# Tuning a minibinder against a halobacterial IclR-type protein

Target, an HTH iclR-type domain-containing protein from Halobacteria: MAIDIDQFDERSPEELAELSNPEQVLKFLYKNRDRAWKAREIANRTGINENSIHSVLSRLEERELVRHKGPYWAITDETSRLRQAYDTHRVTQLFDGLYGEEDRDEWIQASEQANE

Starting binder, 72 residues: SLTLAEEIQKIFIPAMKLTFEDLKKSKKTSPKEINYFSQQFEKDLELLAKAKTEKQKLRILYAGFRFLKRFQ

The two are predicted to dock like this:
């Protein structure tokens, strides 16, 4: 059963799971998508170190997940890019819940078995 | 209906393709890195095609998503 992306973001399990810096920026910008923000404002609102925020934003821009005009940053309006990033994050969280660190050697072995 | 592995594979394949295109456009990505990514993608496709069980497919996809995350 699928739910739309806006419902998922509002009820997202990120309160239950740790978000990386790029994921925190995307969450903030998506929730505030009617505005554009200066990098320092984003750092302050997300708690990300000001020394890191520009590299995080630059990487997101390379992935076409954020837009940059002058000093201002905003979420992309390309829904397909956002959906792909969201789906990838959700799958990664599912796998981390299923397999964790204790299963690391097992999934390496399973990959080798399929090759045989 | 689709199995869980089949549903996840439908997310994995486009994600890998999109990332591959982004790497080819990037000024910061060397030809060696692009080739390395392409080789791993091809390996993952071959492994998925050979996999016989749901468990095998899920393990291959897990390793694939961990690899993909390195480039995001």
């Amino acid at each position: 059963m699928a739910i739309d992306i806006d419902q998922f973001d509002e009820r997202s399990p990120e309160e239950l799971a740790e978000l990386s810096n790029p994921e925190q920026v995307l969450k903030f910008l998506y929730k505030n998508r009617d505005r554009a923000w200066k990098a320092r404002e984003i750092a302050n609102r997300t708690g990300i170190n000001e020394n890191s925020i520009h590299s995080v934003l630059s990487r997101l821009e390379e992935r076409e997940l954020v837009r940059h005009k002058g000093p201002y940053w905003a979420i992309t309006d390309e829904t397909s890019r956002l959906r792909q990033a969201y789906d990838t994050h959700r799958v990664t969280q599912l796998f981390d819940g299923l397999y964790g660190e204790e299963d690391r050697d097992e999934w390496i072995q399973a990959s080798e078995q399929a090759n045989e | 209906s689709l199995t869980l592995a089949e549903e996840i594979q439908k997310i994995f394949i486009p994600a890998m393709k999109l990332t591959f295109e982004d790497l080819k456009k990037s000024k910061k990505t060397s030809p060696k890195e692009i080739n390395y990514f392409s080789q791993q993608f091809e390996k993952d496709l071959e492994l998925l095609a050979k996999a016989k069980t749901e468990k095998q497919k899920l393990r291959i996809l897990y390793a694939g998503f961990r690899f993909l995350k390195r480039f995001q």

The site was mostly helical. Target Val91, Phe95 and Tyr99 formed a hydrophobic patch facing the binder's first and third helices. To one side lay the polar target residues Glu62, Arg63, Glu64, Arg81 and Gln84, and to the other Glu106 and Trp107.

All structures and binding effects described here were computed, and none was tested experimentally. Each mutant was built on the best design so far, called the template, and compared with it.

## 1. Ile11→Thr, Ala15→Gln, Tyr62→Val

In the binder's first helix, Ile11 packed against target Asp87 and Val91 and made a backbone hydrogen bond to Gln84, which Ala15 also touched. Binder Tyr62, in the third helix, rested on target Phe95, Tyr99 and Trp107.

The prediction placed this mutant far below the template, which stayed. No reliable binding pose emerged. Threonine and valine probably gave up hydrophobic surface, although no single substitution could be blamed.

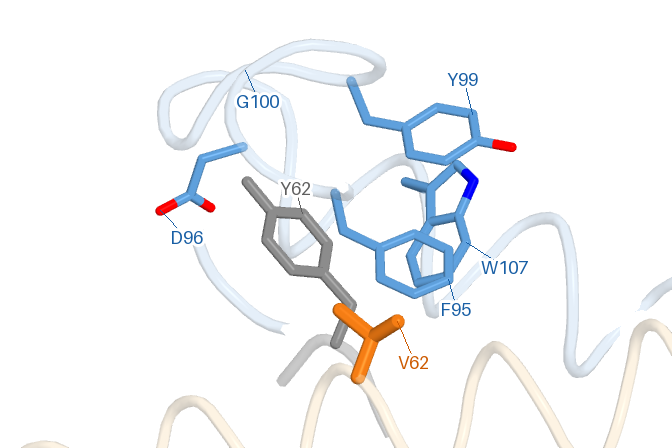
Tyr62→Val near target Phe95, Tyr99 and Trp107, with the old side chain gray, the new one orange and target residues blue. Dashes in these pictures mark polar contacts in a single prediction; some don't hold up in repeat predictions, and the text doesn't count them.

## 2. Tyr62→Met, Phe65→Tyr, Gln72→Thr

Binder Tyr62 met the target's aromatic cluster, Phe65 packed on target Thr88, Val91 and Phe95, and the terminal Gln72 touched target Arg63.

These substitutions left a far weaker predicted binder with no dependable pose, and were dropped. Losing the ring at 62, or pushing a hydroxyl into the hydrophobic patch at 65, may have spoiled the fit.

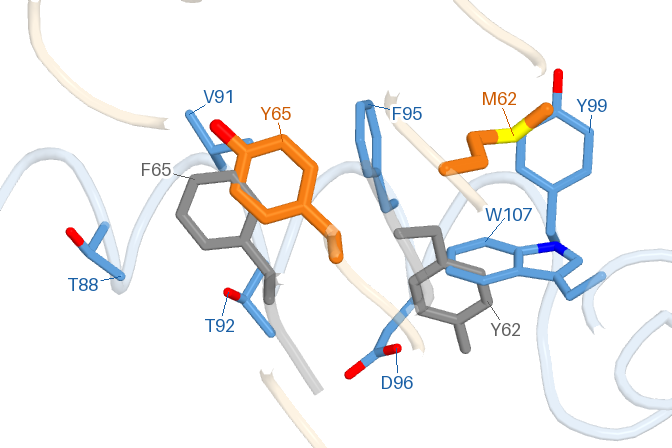
Tyr62→Met and Phe65→Tyr near target Thr88, Val91, Phe95, Tyr99 and Trp107.

## 3. Pro14→Asp, Leu18→Gln, Arg59→Ala

Binder Pro14 grazed target Gln84, and Leu18 lay against Arg81 and Gln84. The binder's Arg59 packed on target Tyr99, Glu106, Trp107 and Ala110, forming a salt bridge with Glu106.

Given these substitutions, the binder was expected to bind about as before, so the template stayed. Asp14 made a backbone hydrogen bond to Gln84, Gln18 kept both partners, and Ala59 retained only Trp107. The salt bridge was apparently dispensable, unless the other changes compensated.

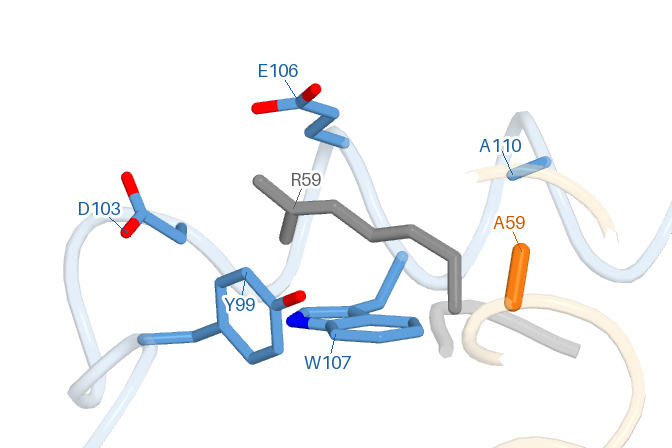
Arg59→Ala near target Tyr99, Glu106, Trp107 and Ala110.

## 4. Ile11→Tyr

This time binder Ile11, which sat against target Asp87 and Val91, was replaced alone.

The mutant's predicted affinity was far lower than the template's, and it was discarded. It had no trustworthy pose, suggesting that a long aromatic side chain did not fit where compact, branched isoleucine had.

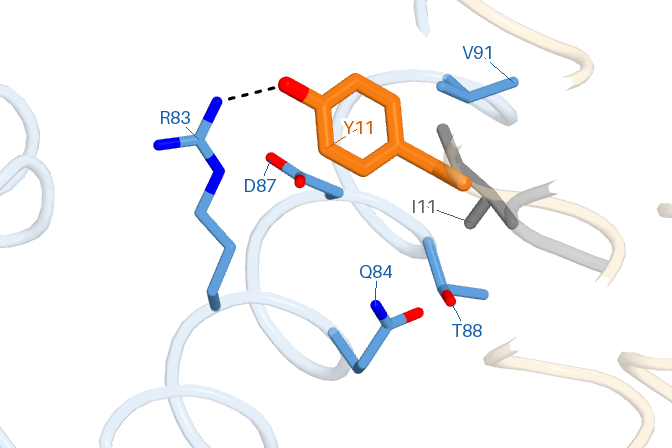
Ile11→Tyr near target Gln84, Asp87 and Val91.

## 5. Lys69→Leu

Binder Lys69, late in the third helix, made only glancing contact with target Glu23.

Modeled binding strength held roughly steady, and the template was kept. Leu69 packed on target Thr92, and binder Ala63 reached Ile108. However, binder Leu18, Leu47 and Arg59 lost target Gln84, Asn115 and Ala110, respectively, so gains and losses may have canceled.

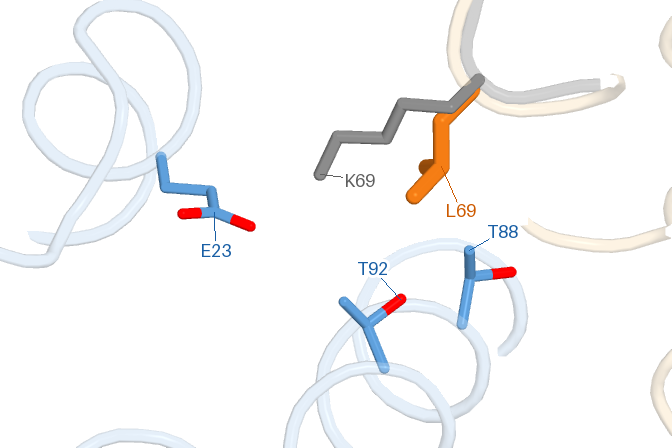
Lys69→Leu near target Glu23, Thr88 and Thr92.

## 6. Asp22→Pro, Leu58→Pro, Gln72→Pro

Binder Asp22, in the first helix, formed a salt bridge with target Arg81 while lying near the like-charged Glu64. Leu58, in the third, packed on target Phe95, and Gln72 touched Arg63.

This mutant fell far below the template in predicted binding and was set aside, with no credible pose. Proline lacks the backbone hydrogen that helices use for bonding, so two helices may have been distorted as well as losing contacts.

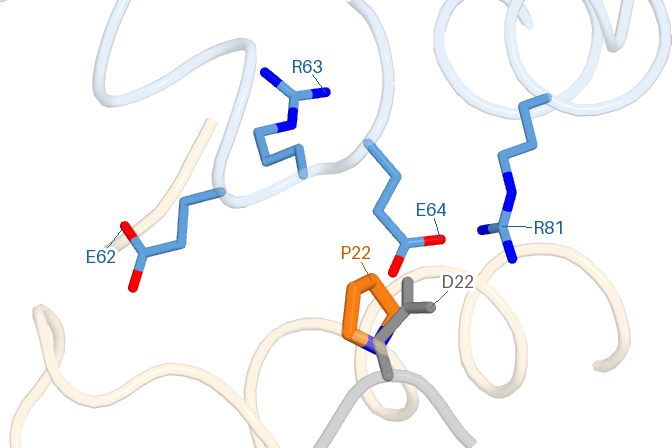
Asp22→Pro near target Glu62, Arg63, Glu64 and Arg81.

## 7. Lys28→Arg

Binder Lys28, in the loop after the first helix, formed a salt bridge with target Glu62.

The substitution made a stronger predicted binder, which became the template. Arg28 kept the bridge and also packed on target Arg59, while binder Ser26 gained a hydrogen bond to Glu62. Arginine's flat guanidinium group can lie against another arginine despite their shared charge, and the extra contacts plausibly outweighed the repulsion.

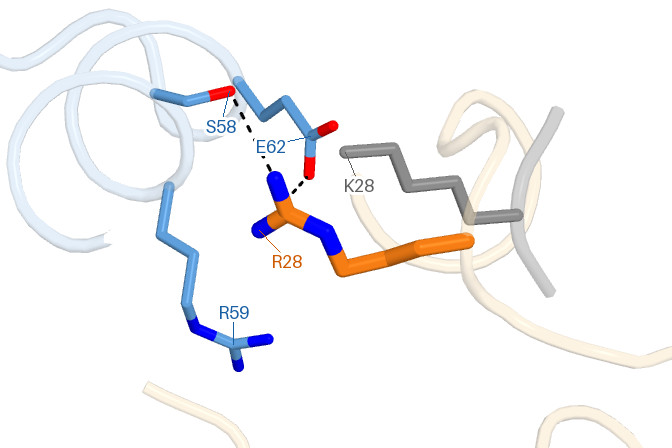
Lys28→Arg near target Ser58, Arg59 and Glu62.

## 8. Asp44→Ser

Binder Asp44, in the second helix, had no lasting contact with the target.

With serine there, the binder was expected to bind no differently, and the template stayed. Ser44 also found no steady partner, which probably explained why removing the charge mattered little.

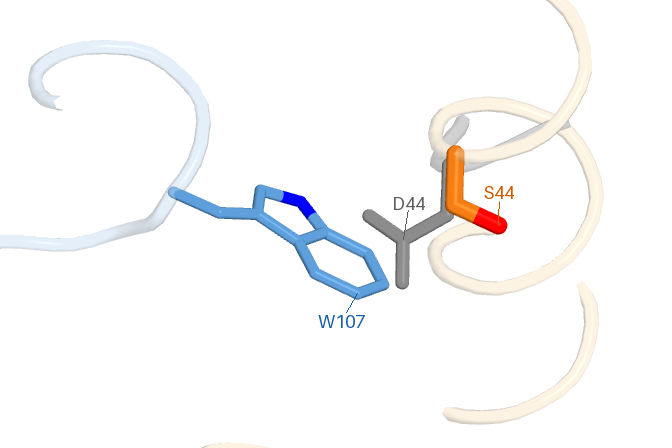
Asp44→Ser with target Trp107.

## 9. Ala63→Lys

Binder Ala63 sat in the third helix, next to Tyr62, without consistently touching the target.

Computed affinity was about the same as the template's, so the substitution was not kept. Lys63 made no steady contact either, suggesting room for a long, charged side chain but little to gain from it.

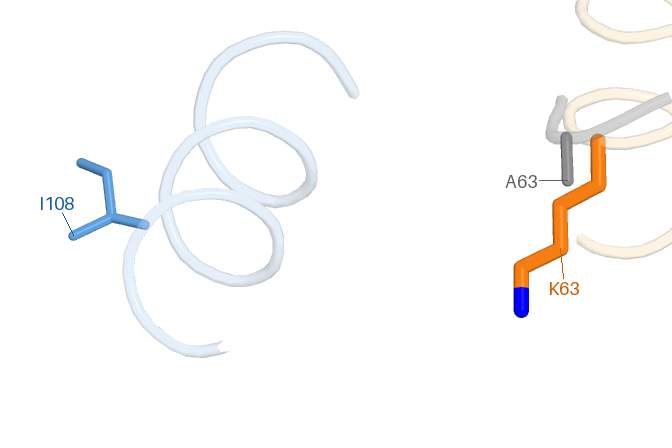
Ala63→Lys with target Ile108.

## 10. Pro14→Arg, Ser26→Val, Leu61→Phe

Binder Pro14 brushed target Gln84, loop residue Ser26 hydrogen-bonded to Glu62, and Leu61, in the third helix, packed on Phe95.

Predicted binding weakened, and the template was retained. Arg14 packed on and hydrogen-bonded to Gln84, Phe61 still met Phe95, and binder Gln72 gained a backbone hydrogen bond to target Arg59. But Val26 could only pack against Glu62, binder Arg28 lost its packing on target Arg59, and binder Leu18 lost Arg81. Disturbing the loop was one plausible cause.

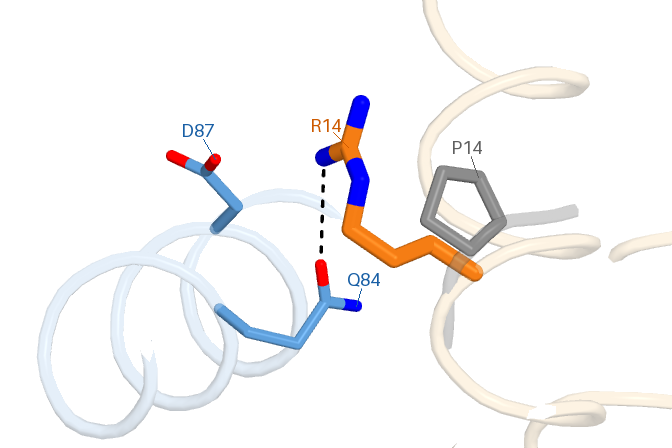
Pro14→Arg near target Gln84 and Asp87.

## 11. Leu23→Ala, Thr29→Ile, Ala63→Lys

Binder Leu23 lay in the first helix, Thr29 in the following loop and Ala63 in the third helix. None touched the target steadily.

The prediction put this mutant above the template, and all three substitutions were carried forward. The new side chains also lacked steady contacts, though binder Gln72 gained a backbone hydrogen bond to target Arg59. That bond had also appeared in mutant 10, so contacts did not readily explain the gain. Since Ala63→Lys alone had been neutral, the other two may have helped, perhaps by adjusting the loop.

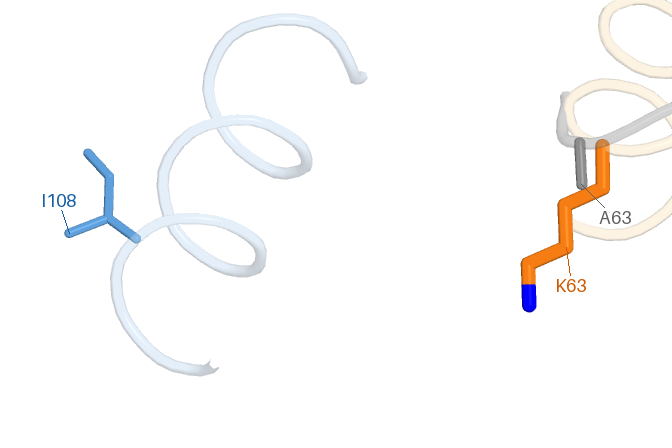
Ala63→Lys with target Ile108.

## 12. Asp44→Ser

This substitution was repeated on the new template, where binder Asp44 still had no steady target partner.

It left an equally good predicted binder and was not adopted. Ser44 again made no lasting contact, consistent with a position outside the interface.

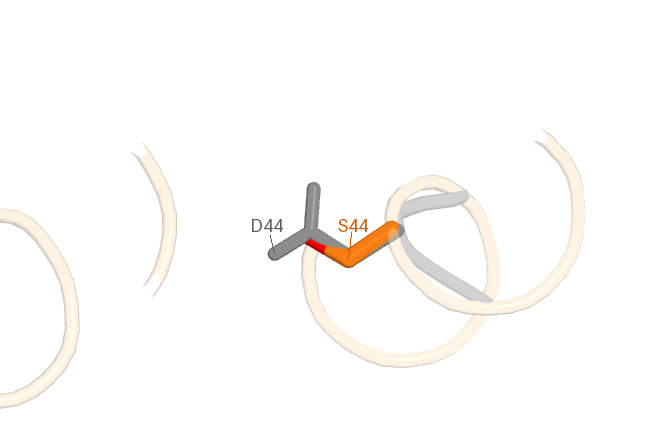
Asp44→Ser, with the old binder laid onto the new pose and no target residue close enough to draw.

## 13. Phe65→Met, Arg66→Asp, Gln72→Met

Binder Phe65 packed on target Thr88, Val91 and Phe95, and neighboring Arg66 now formed a salt bridge with Asp103. Gln72 touched target Arg63 and hydrogen-bonded to target Arg59 through the backbone.

So altered, the binder was expected to bind far worse, and the template stood. No convincing pose was found. Methionine may have filled the patch less well than a ring, and Asp66 would probably have repelled Asp103, but these effects were not separated.

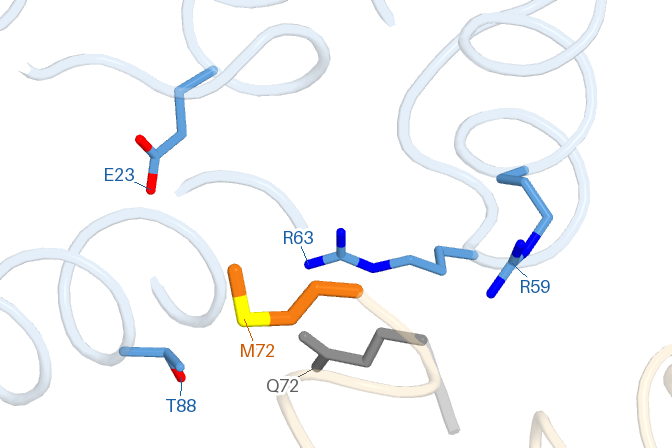
Gln72→Met near target Arg59 and Arg63, with the mutant laid onto the earlier design's pose.

## 14. Pro14→Thr

In this template, binder Pro14 had no steady contact with the target.

The mutant's modeled affinity roughly matched the template's, and proline stayed. Thr14 packed on target Gln84, and binder Lys25 no longer sat close to the like-charged Arg81. Aspartate, arginine and threonine at 14 had all reached Gln84 without a better prediction, suggesting that this contact was worth little.

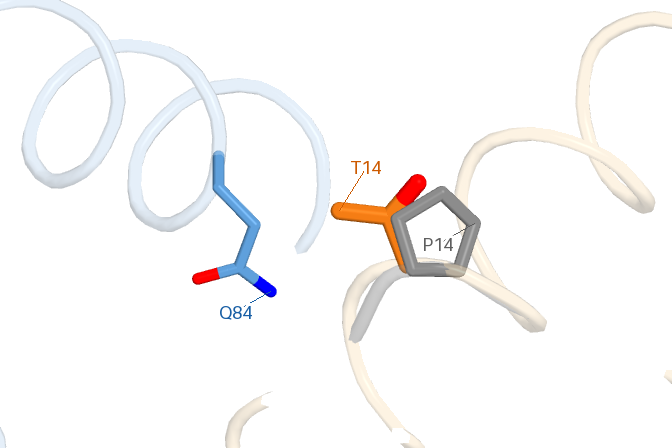
Pro14→Thr beside target Gln84.

## 15. Glu7→Gln, Arg28→Lys, Lys63→Pro

Binder Glu7, in the first helix, grazed target Met1. Arg28 bridged to target Glu62 and packed on target Arg59, while Lys63 had no steady partner.

Predicted binding strength dropped sharply, and the mutant was abandoned. The pose shifted, Lys28 only skimmed Glu62, and neither Gln7 nor Pro63 held a contact. Binder Lys69 gained target Thr92 and a salt bridge to Asp96, but binder Arg59 lost Tyr99 and Gln72 lost its hydrogen bond. Proline may have bent the third helix, compounding the reversal at 28.

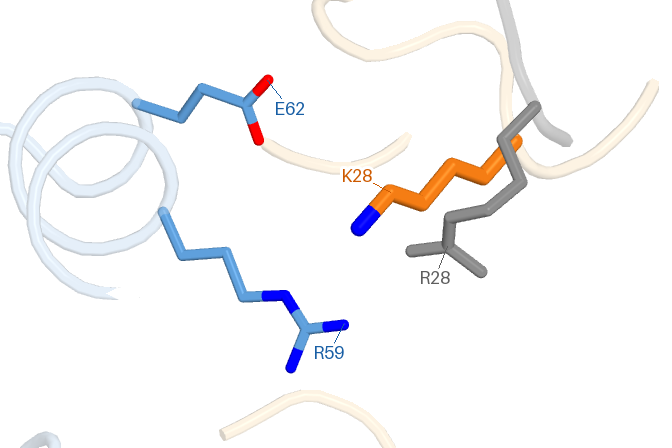
Arg28→Lys near target Arg59 and Glu62, with the old binder laid onto the new pose.

## 16. Leu18→Met, Lys25→Arg, Ser26→Asp

Binder Leu18 packed on target Gln84. Lys25, late in the first helix, formed a salt bridge with target Glu64 near Arg81, and Ser26 lightly touched Glu62.

Modeling placed this mutant far below the template, which was kept. Met18 touched both Arg81 and Gln84, and Arg25 preserved the bridge. However, the pose shifted, Asp26 had no steady contact, and binder Arg28 left target Arg59. Repulsion between Asp26 and target Glu62 might have displaced the loop.

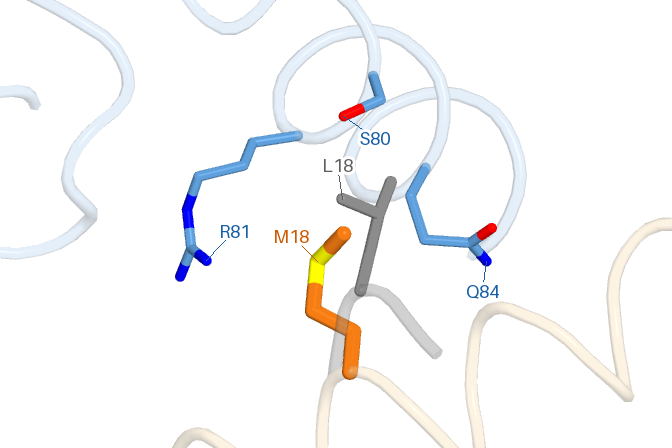
Leu18→Met near target Ser80, Arg81 and Gln84.

## 17. Asn35→Ala

Binder Asn35, in the second helix, had no consistent target contact.

The substitution left predicted binding about equal, and the template stayed. Ala35 likewise had no steady partner, so the position probably contributed little.

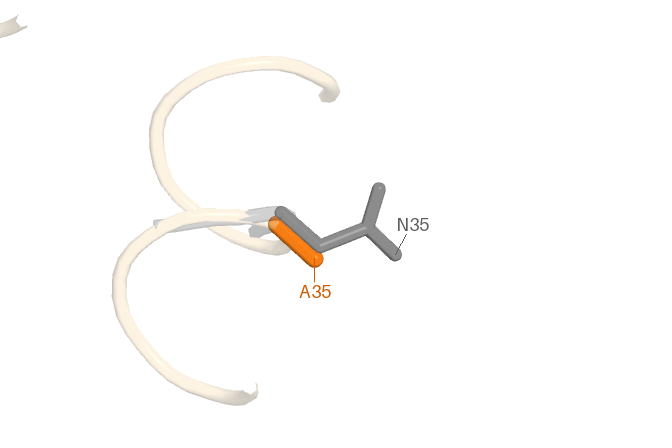
Asn35→Ala, with no target residue close enough to draw.

## What the target wants from a binder

The best design was mutant 11, carrying Leu23→Ala, Lys28→Arg, Thr29→Ile and Ala63→Lys. It had a confidently modeled interface and was predicted to bind far better than the starting binder.

Final binder: SLTLAEEIQKIFIPAMKLTFEDAKKSKRISPKEINYFSQQFEKDLELLAKAKTEKQKLRILYKGFRFLKRFQ

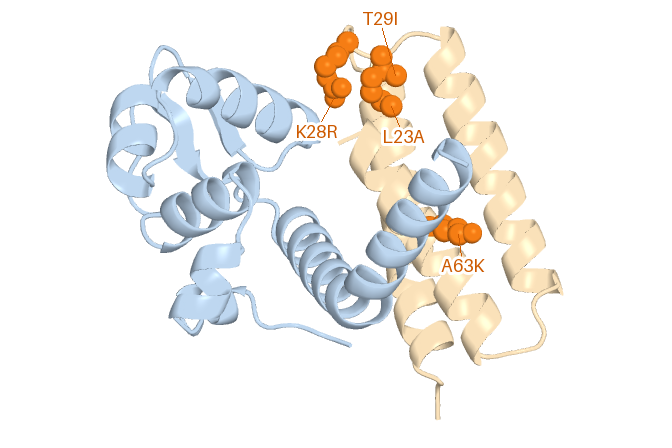
The final complex, with the target pale blue, the binder pale orange and side chains differing from the start as orange spheres.

The predictions favored covering target Val91, Phe95 and Tyr99 with aliphatic side chains at binder positions 8, 11, 58 and 61 and aromatic ones at 62 and 65. Only position 11 was probed alone, and there isoleucine was strongly preferred to tyrosine.

Around that core, the favored design matched charges. Binder Asp22 met target Arg81, Lys25 met Glu64, Arg66 met Asp103, and binder Arg59, though apparently replaceable, met Glu102 and Glu106. The clearest single gain was arginine at 28, engaging both target Glu62 and target Arg59. Ala23 and Ile29 may have helped indirectly, while single substitutions at 14, 35, 44, 63 and 69 changed little.

The predictions argued against new prolines within helices, replacing Tyr62 or Phe65, an acid at 66, and valine or aspartate in place of Ser26, although each warning came from mutants with several substitutions.